Side-chain choices in a nanobody against a bacterial PC4 domain protein

The target is a bacterial protein containing a transcriptional coactivator p15 (PC4) C-terminal domain. The site is a helical surface where leucine, isoleucine and alanine side chains lie among glutamates, lysines and an arginine. All structures and binding effects described here are predicted, and none is measured.

Target sequence: MAESQEFKPLAMVGTLSTSDTSELRFYVDEYRGYPYASIRTFVSRENYSGPTKAGITMNPEVLTKVIETLEQLPPEPQASEDQELARIPRKTGLELVVRITLYRDSTGVDMREWVDDGTYKGWSKRGVRIPYGDLKKSLEYLAEMLALLREKSKSARAGTAPQAKPAASPEKKPRGRKASGEAPSEKAG

Starting nanobody: EVQLVESGGGVVQPGRSLRLSCAASGFLIFLYSMHWVRQAPGKGLEWIGNIFQKGETKYNPSLKSLVTISRDDSTNTLYLQMNSLRAEDTAIYYCAKDREPASDSTDMADLDYWGKGTLVTVSS

Here is the predicted structure of the unmutated complex.
């Protein structure tokens, strides 16, 4: 295979080493005007250096759900067996499945596509596994990718979408802890 | 579940400095934009500033030279450092959380959880 020298994402967020010759890359890229987040295994071997098929892509909604799912996990692994955490629909016949997996004595977070398209039903090669010890670092990268996706969406619609900016503005006084969708406001005299 | 508890308020002399703390539980502070807001007696809410991912901060321009927001991810705690305090800085100080992870909004309408506040009184 001809090696591409042109891994040029919109933004490279971070990496996790998986071996002396492989790493997970967390980056934001664009396809036909649509920014997306990606986690993908890259290898660097004598005969080949570049991306592999082991990777996933996420739009902002999918990425938000992944972050919320992983945020609930304890800092130390507690699962004694494989555990499904979430199934996130991508499109008809395609789901991103987030799981805790145990492989030998290693606990990890597996994020992998499941296909059910009428002719094939099963796991896809599109997936990654993150060691549990890297969970906090992965959450940091995931949050940074989401911020970049939000930023690029604002740039795409700048000058057309109104958005109120906070200042020392009137606002209703809050009552302790509040869970409402409406932010408190109170007028100042 | 989600809780924000401010502390460090009290009576302080003009010209002194004070650091407020906000202990967070039920969520990971580094995933969200975290804000400080104050309310002086008889006045409306005044946004002070925020901190979000990688420690980037934004401040109300009128307060920018007087305050510093920071956080400690290992203790899940947000801080507000205030310097050269004046009588007009007397207020209840609140910490608050943006509803969405990784949001860079400075709009107080996007804040879904607030602490009960801590009173700072600047008095000779």
């Amino acid at each position: 295979m001809a090696e591409s020298q042109e891994f040029k994402p919109l933004a490279m967020v971070g990496t996790l080493s998986t071996s002396d010759t492989s790493e997970l890359r967390f980056y934001v890229d664009e396809y036909r005007g649509y920014p997306y987040a990606s986690i993908r295994t890259f290898v660097s071997r004598e005969n080949y250096s570049g991306p592999t098929k082991a990777g996933i892509t996420m739009n902002p909604e999918v990425l938000t759900k992944v972050i919320e799912t992983l945020e609930q996990l304890p800092p130390e692994p507690q699962a004694s067996e494989d555990q499904e955490l979430a199934r996130i629909p991508r499109k008809t016949g395609l789901e991103l499945v987030v799981r805790i997996t145990l492989y030998r004595d290693s606990t990890g977070v597996d994020m992998r596509e499941w296909v059910d398209d009428g002719t094939y039903k099963g796991w896809s090669k599109r997936g990654v596994r993150i060691p549990y010890g890297d969970l906090k670092k992965s959450l940091e990268y995931l949050a940074e990718m989401l911020a970049l996706l939000r930023e690029k969406s604002k740039s795409a619609r700048a000058g057309t979408a109104p958005q109120a900016k906070p200042a020392a503005s009137p606002e209703k006084k809050p009552r302790g802890r509040k869970a409402s969708g409406e932010a408190p406001s109170e007028k100042a005299g | 579940e989600v809780q924000l508890v401010e502390s460090g308020g009290g009576v302080v002399q003009p010209g002194r400095s004070l650091r407020l703390s906000c202990a967070a539980s039920g969520f990971l502070i580094f995933l969200y934009s975290m804000h400080w807001v104050r309310q002086a007696p008889g006045k409306g809410l005044e946004w002070i500033g925020n901190i979000f991912q990688k420690g980037e901060t934004k401040y109300n321009p009128s307060l920018k030279s007087l305050v510093t927001i920071s956080r400690d991810d290992s203790t899940n705690t947000l801080y507000l450092q205030m310097n050269s305090l004046r009588a007009e800085d007397t207020a209840i100080y609140y910490c608050a959380k943006d509803r969405e992870p990784a949001s860079d909004s400075t709009d107080m309408a996007d804040l879904d959880y607030w602490g009960k506040g801590t009173l700072v009184t600047v008095s000779s």

Numbering runs sequentially along each chain and follows no antibody scheme. At the start, the binder's first loop, CDR1, meets target I67, E71, K136, L139 and E140. CDR2 meets target A143 and E144, while CDR3 reaches target T64, I67, L146, A147, R150 and K154. Each design edits the binder and is compared with the parent sequence, meaning the best one so far.

What does T106P do in CDR3? It is predicted to impair binding greatly. Binder T106 has no stable target contact, yet with proline the complex cannot be modelled reliably. Proline restricts the backbone and removes an amide hydrogen, so it may distort the loop that positions nearby contact residues.

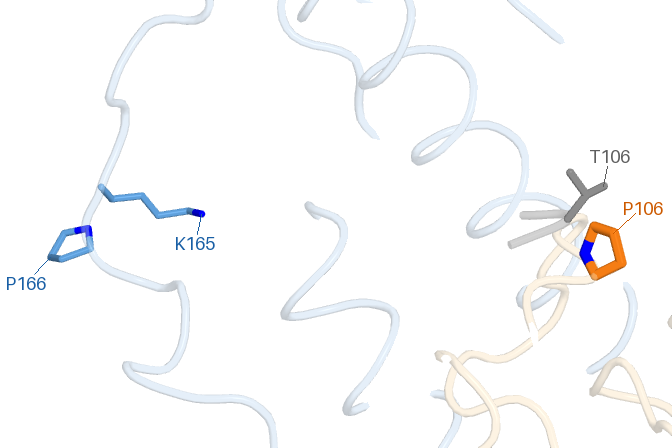
T106P is shown with the old side chain in gray, the new one in orange, and target K165 and P166 in blue. Each close-up shows one of several predicted models, with close polar atoms joined by dashes; the text goes by what most predictions agree on, which may be fewer bonds.

How does P101E, also in CDR3, fare? This design is far inferior by the score. Binder P101 rests against target T64 and I67, and its backbone hydrogen-bonds to target R150. The glutamate variant has no dependable binding position, perhaps because it frees the backbone and brings a negative charge to a partly nonpolar patch near target E68 and E71.

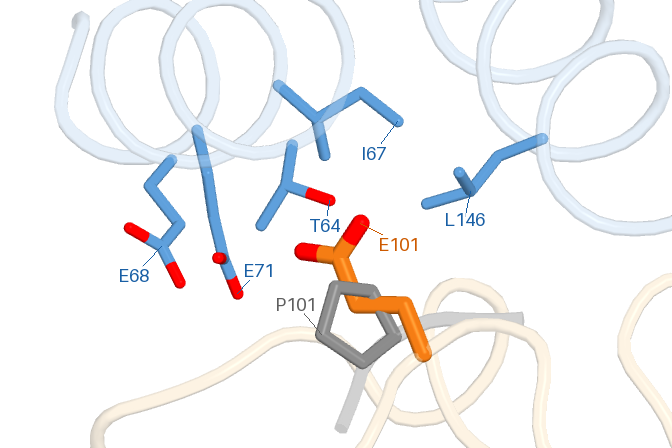
P101E is overlaid on the parent's pose beside target T64, I67, E68, E71 and L146.

What follows from M108E in the same loop? A large loss of binding is predicted. Binder M108 makes no lasting contact with the target, and the variant's placement is uncertain, so the contacts offer no explanation. Methionine might support the loop through internal packing that a charged residue cannot provide.

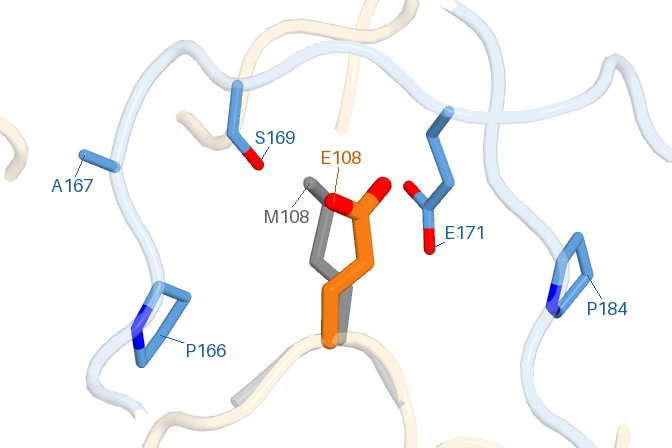
M108E is overlaid on the parent's pose near target P166, A167, S169 and E171.

How does an aromatic ring do in CDR3, with P101W? By the score, it is far inferior to proline. The contacts with target T64, I67 and R150 give way to an unresolved binding mode. Since both glutamate and tryptophan do badly, charge alone is an unlikely cause, and the position probably needs proline's compact, rigid ring.

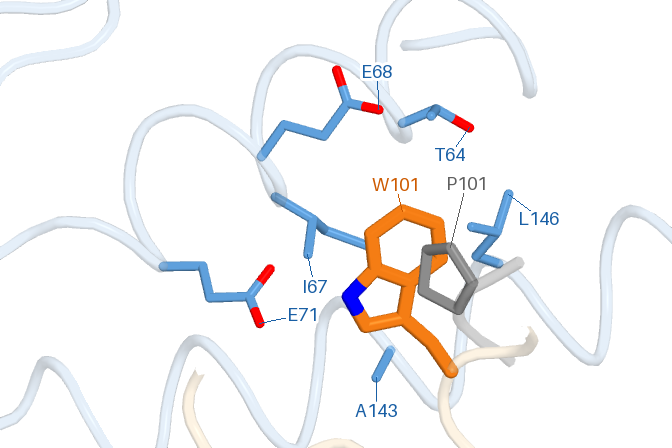
P101W appears with target T64, I67, E68, E71, A143 and L146.

What is the effect of Y113V at the end of CDR3? Predicted binding is about the same, and the parent sequence stays. The binder shifts, but neither tyrosine nor valine holds a target contact, which fits the neutral result.

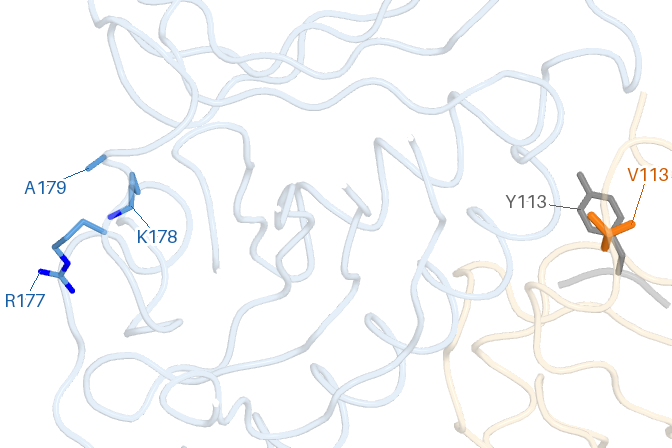
Y113V is drawn with target R177, K178 and A179.

Does trading a CDR3 charge for a ring, D110F, matter? The design is roughly level by the score and is not kept. The pose moves, but phenylalanine, like aspartate, finds no consistent partner on the target. Added hydrophobic area presumably offers little without a surface to cover.

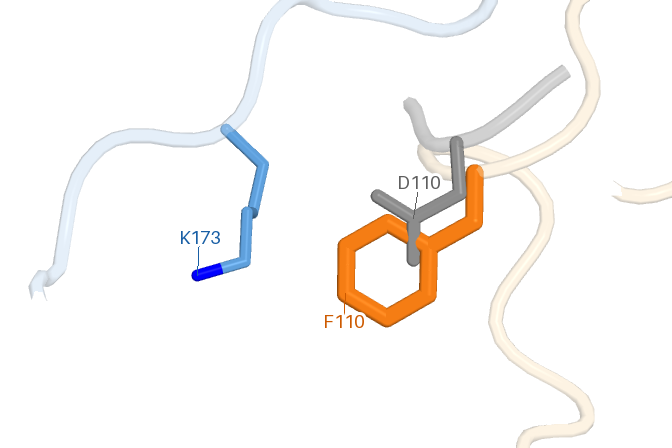
D110F is drawn with target K173.

What happens in CDR1 with L28N? The edit is predicted to impair binding. Binder L28 lies against target E71 and hydrogen-bonds to it through the backbone, whereas the asparagine variant cannot be placed with confidence. Asparagine has the same backbone groups, so leucine's nonpolar side chain may be what holds this part of the loop in position.

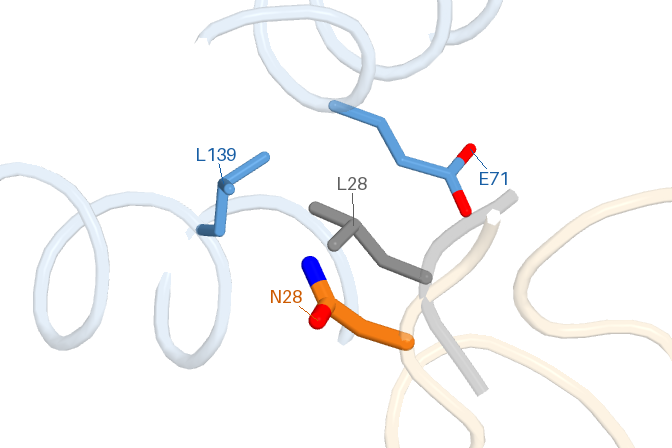
L28N appears beside target E71 and L139.

How does the shorter acid of E100D compare in CDR3? It is inferior by the score. Binder E100 forms a salt bridge with target R150, and with aspartate no trustworthy arrangement emerges. One possibility is that the shorter side chain keeps the cost of a charge at the interface while reaching its partner less easily.

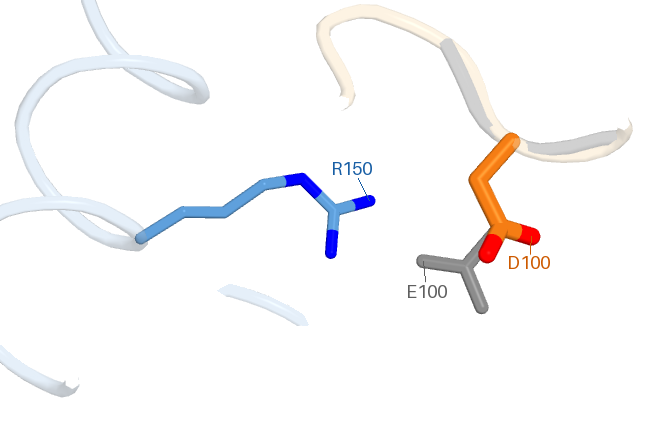
E100D is overlaid on the parent's pose next to target R150.

What does Q53V do in CDR2? It is predicted to improve binding greatly, and this design becomes the parent sequence. Glutamine and valine both sit against target A143, although the pose changes. Alanine offers only a methyl group, so a compact nonpolar valine probably matches it better than a flexible amide that needs hydrogen-bond partners.

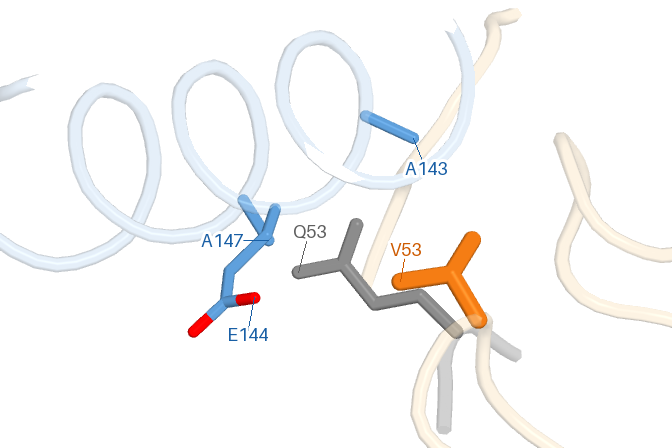
Q53V is shown with target A143, E144 and A147.

With V53 in place, what comes of Y32F in CDR1? The design is far inferior by the score. Binder Y32 both leans on target E71 and hydrogen-bonds to it. Phenylalanine keeps the packing but lacks the hydroxyl, which points to the hydrogen bond as the important loss. The binder also moves, and its K54 loses a salt bridge to target E144.

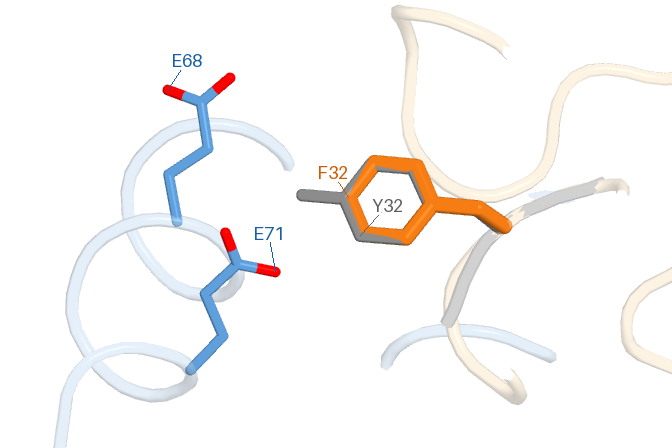
Y32F is shown with target E68 and E71.

How does F30R, in the same loop, turn out? Binding is predicted to be severely impaired. Binder F30 lies across target K136, L139 and E140, while the arginine variant has no convincing fit. Although two of those partners are charged, the ring probably uses their hydrocarbon stems together with the leucine, a surface poorly suited to arginine's charged tip.

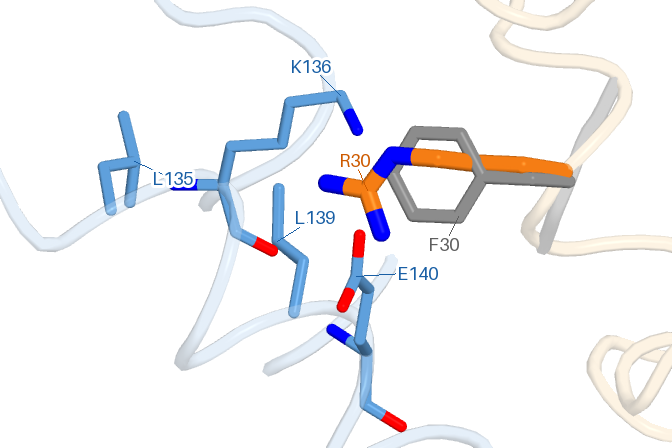
F30R is overlaid on the parent's pose among target L135, K136, L139 and E140.

Where does R99I in CDR3 stand? It is inferior to the parent sequence by the score. Neither residue keeps a target contact. The pose shifts and brings binder F52 against target A147, but that added contact does not account for the decline, whose cause remains unclear.

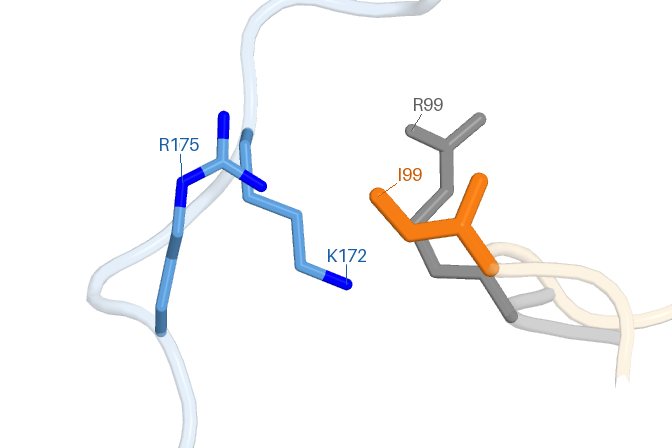
R99I appears with target K172 and R175.

What changes with F27V in CDR1? Predicted binding is essentially unchanged, and the edit is not carried forward. Both side chains only graze target E71. As the binder shifts, its E100 approaches the like-charged target E68, and its K54 loses the salt bridge to target E144. That bridge thus seems dispensable, which supports blaming the missing hydroxyl in Y32F.

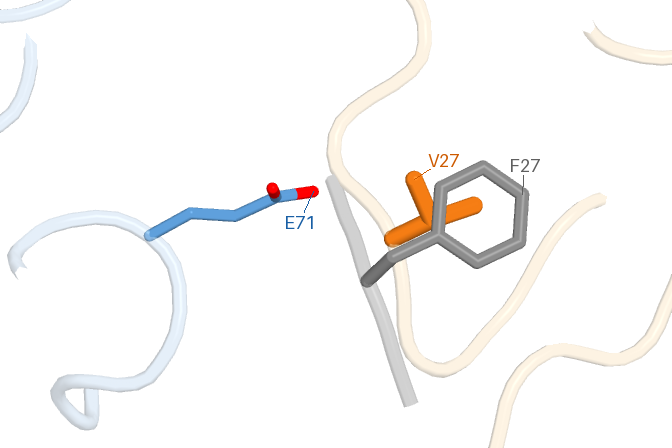
F27V is drawn beside target E71.

How does P101E behave now that the parent sequence carries V53? It is again far inferior by the score. Proline's packing against target T64 and I67 and its backbone bond to target R150 are replaced by no well-defined interface. The gain in CDR2 evidently does not remove the need for proline in CDR3.

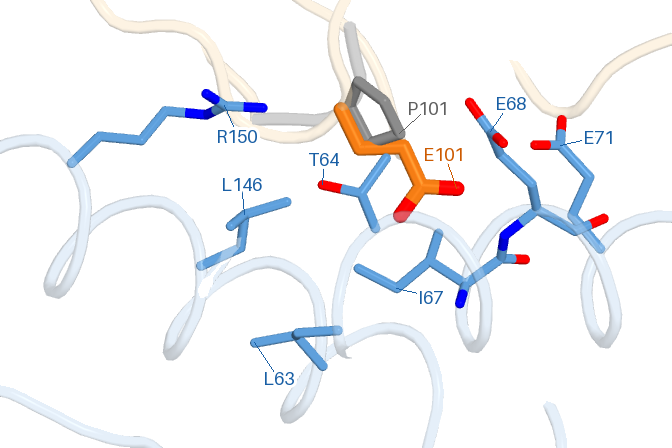
P101E is overlaid on the parent's pose with target T64, I67, E68, E71, L146 and R150.

What does removing a CDR3 charge with E100Q do? The edit is predicted to improve binding and joins Q53V in the parent sequence. The pose shifts, and the salt bridge to target R150 becomes a glancing contact, so the direct contacts do not explain the gain. With target E68 nearby, an acid may cost more than its bridge returns. That would fit the order of glutamine above glutamate, and glutamate above the shorter but still charged aspartate.

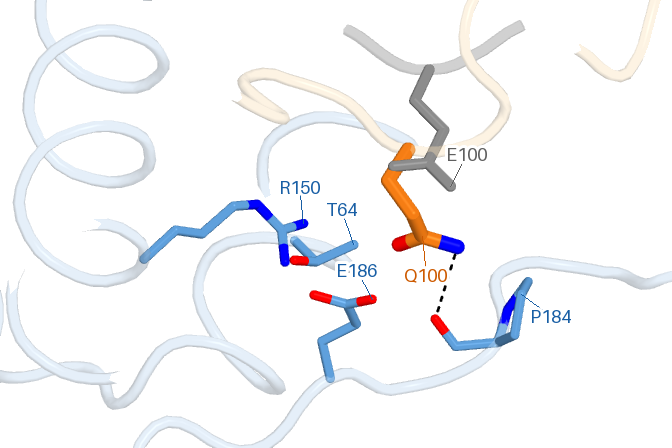
E100Q is shown with target T64, R150, P184 and E186.

How does D104L, further along CDR3, compare? It is superior by the score and is kept. Binder D104 forms a salt bridge with target K154, whereas leucine nestles against target R150, E151 and K154, probably along their hydrocarbon stems. In the shifted pose, binder K54 gains contact with target A147 and switches its salt bridge from target E144 to E151, which may also contribute.

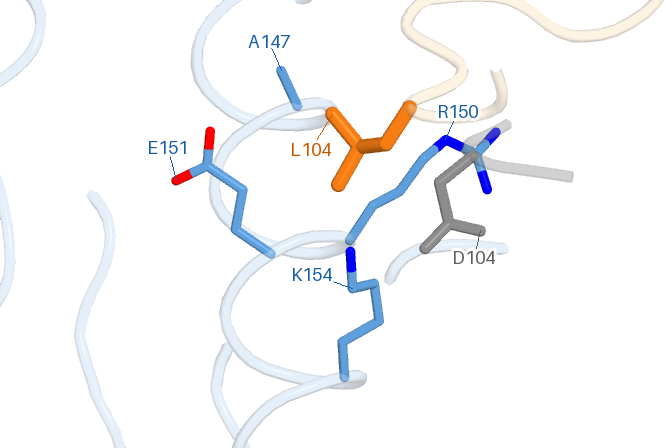
D104L is shown with target A147, R150, E151 and K154.

The best design overall is Q53V/E100Q/D104L. It is far superior to the start by the score, and its interface is predicted with confidence.

Final nanobody: EVQLVESGGGVVQPGRSLRLSCAASGFLIFLYSMHWVRQAPGKGLEWIGNIFVKGETKYNPSLKSLVTISRDDSTNTLYLQMNSLRAEDTAIYYCAKDRQPASLSTDMADLDYWGKGTLVTVSS

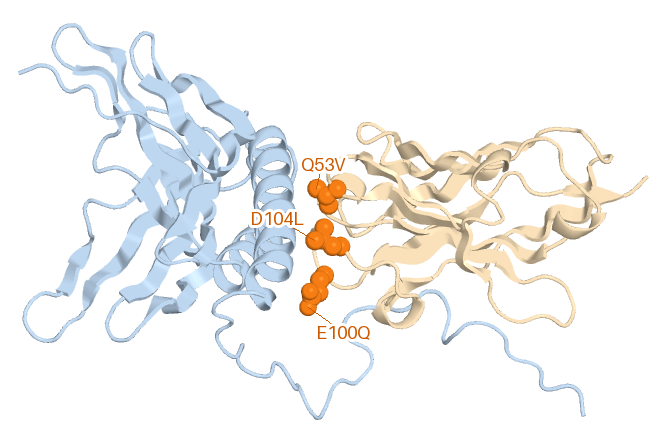
The whole final complex shows the target in pale blue, the binder in pale orange, and the Q53V/E100Q/D104L side chains as orange spheres.

The predictions favor a binder that covers these helices with nonpolar side chains and a few well-placed hydrogen bonds. In CDR1, that means an aromatic F30 over target K136, L139 and E140, with the Y32 hydroxyl and the L28 backbone both bonded to target E71. CDR2 does best with a compact nonpolar V53 against target A143. In CDR3, they favor a neutral Q100, a rigid P101 on target T64 and I67, and a hydrophobic L104 along target R150, E151 and K154. Binder L31, K54 and A102 also carry the modelled interface, though no edit tests them.

The same predictions argue against polar or charged replacements for binder L28 and F30, removal of the Y32 hydroxyl, an acid at position 100, and acidic or bulky substitutes for P101. They also suggest care with binder R99, T106 and M108, where edits hurt despite the lack of stable target contacts. On this target, a charged residue need not be met by its opposite, since a neutral or nonpolar partner can be predicted to bind better.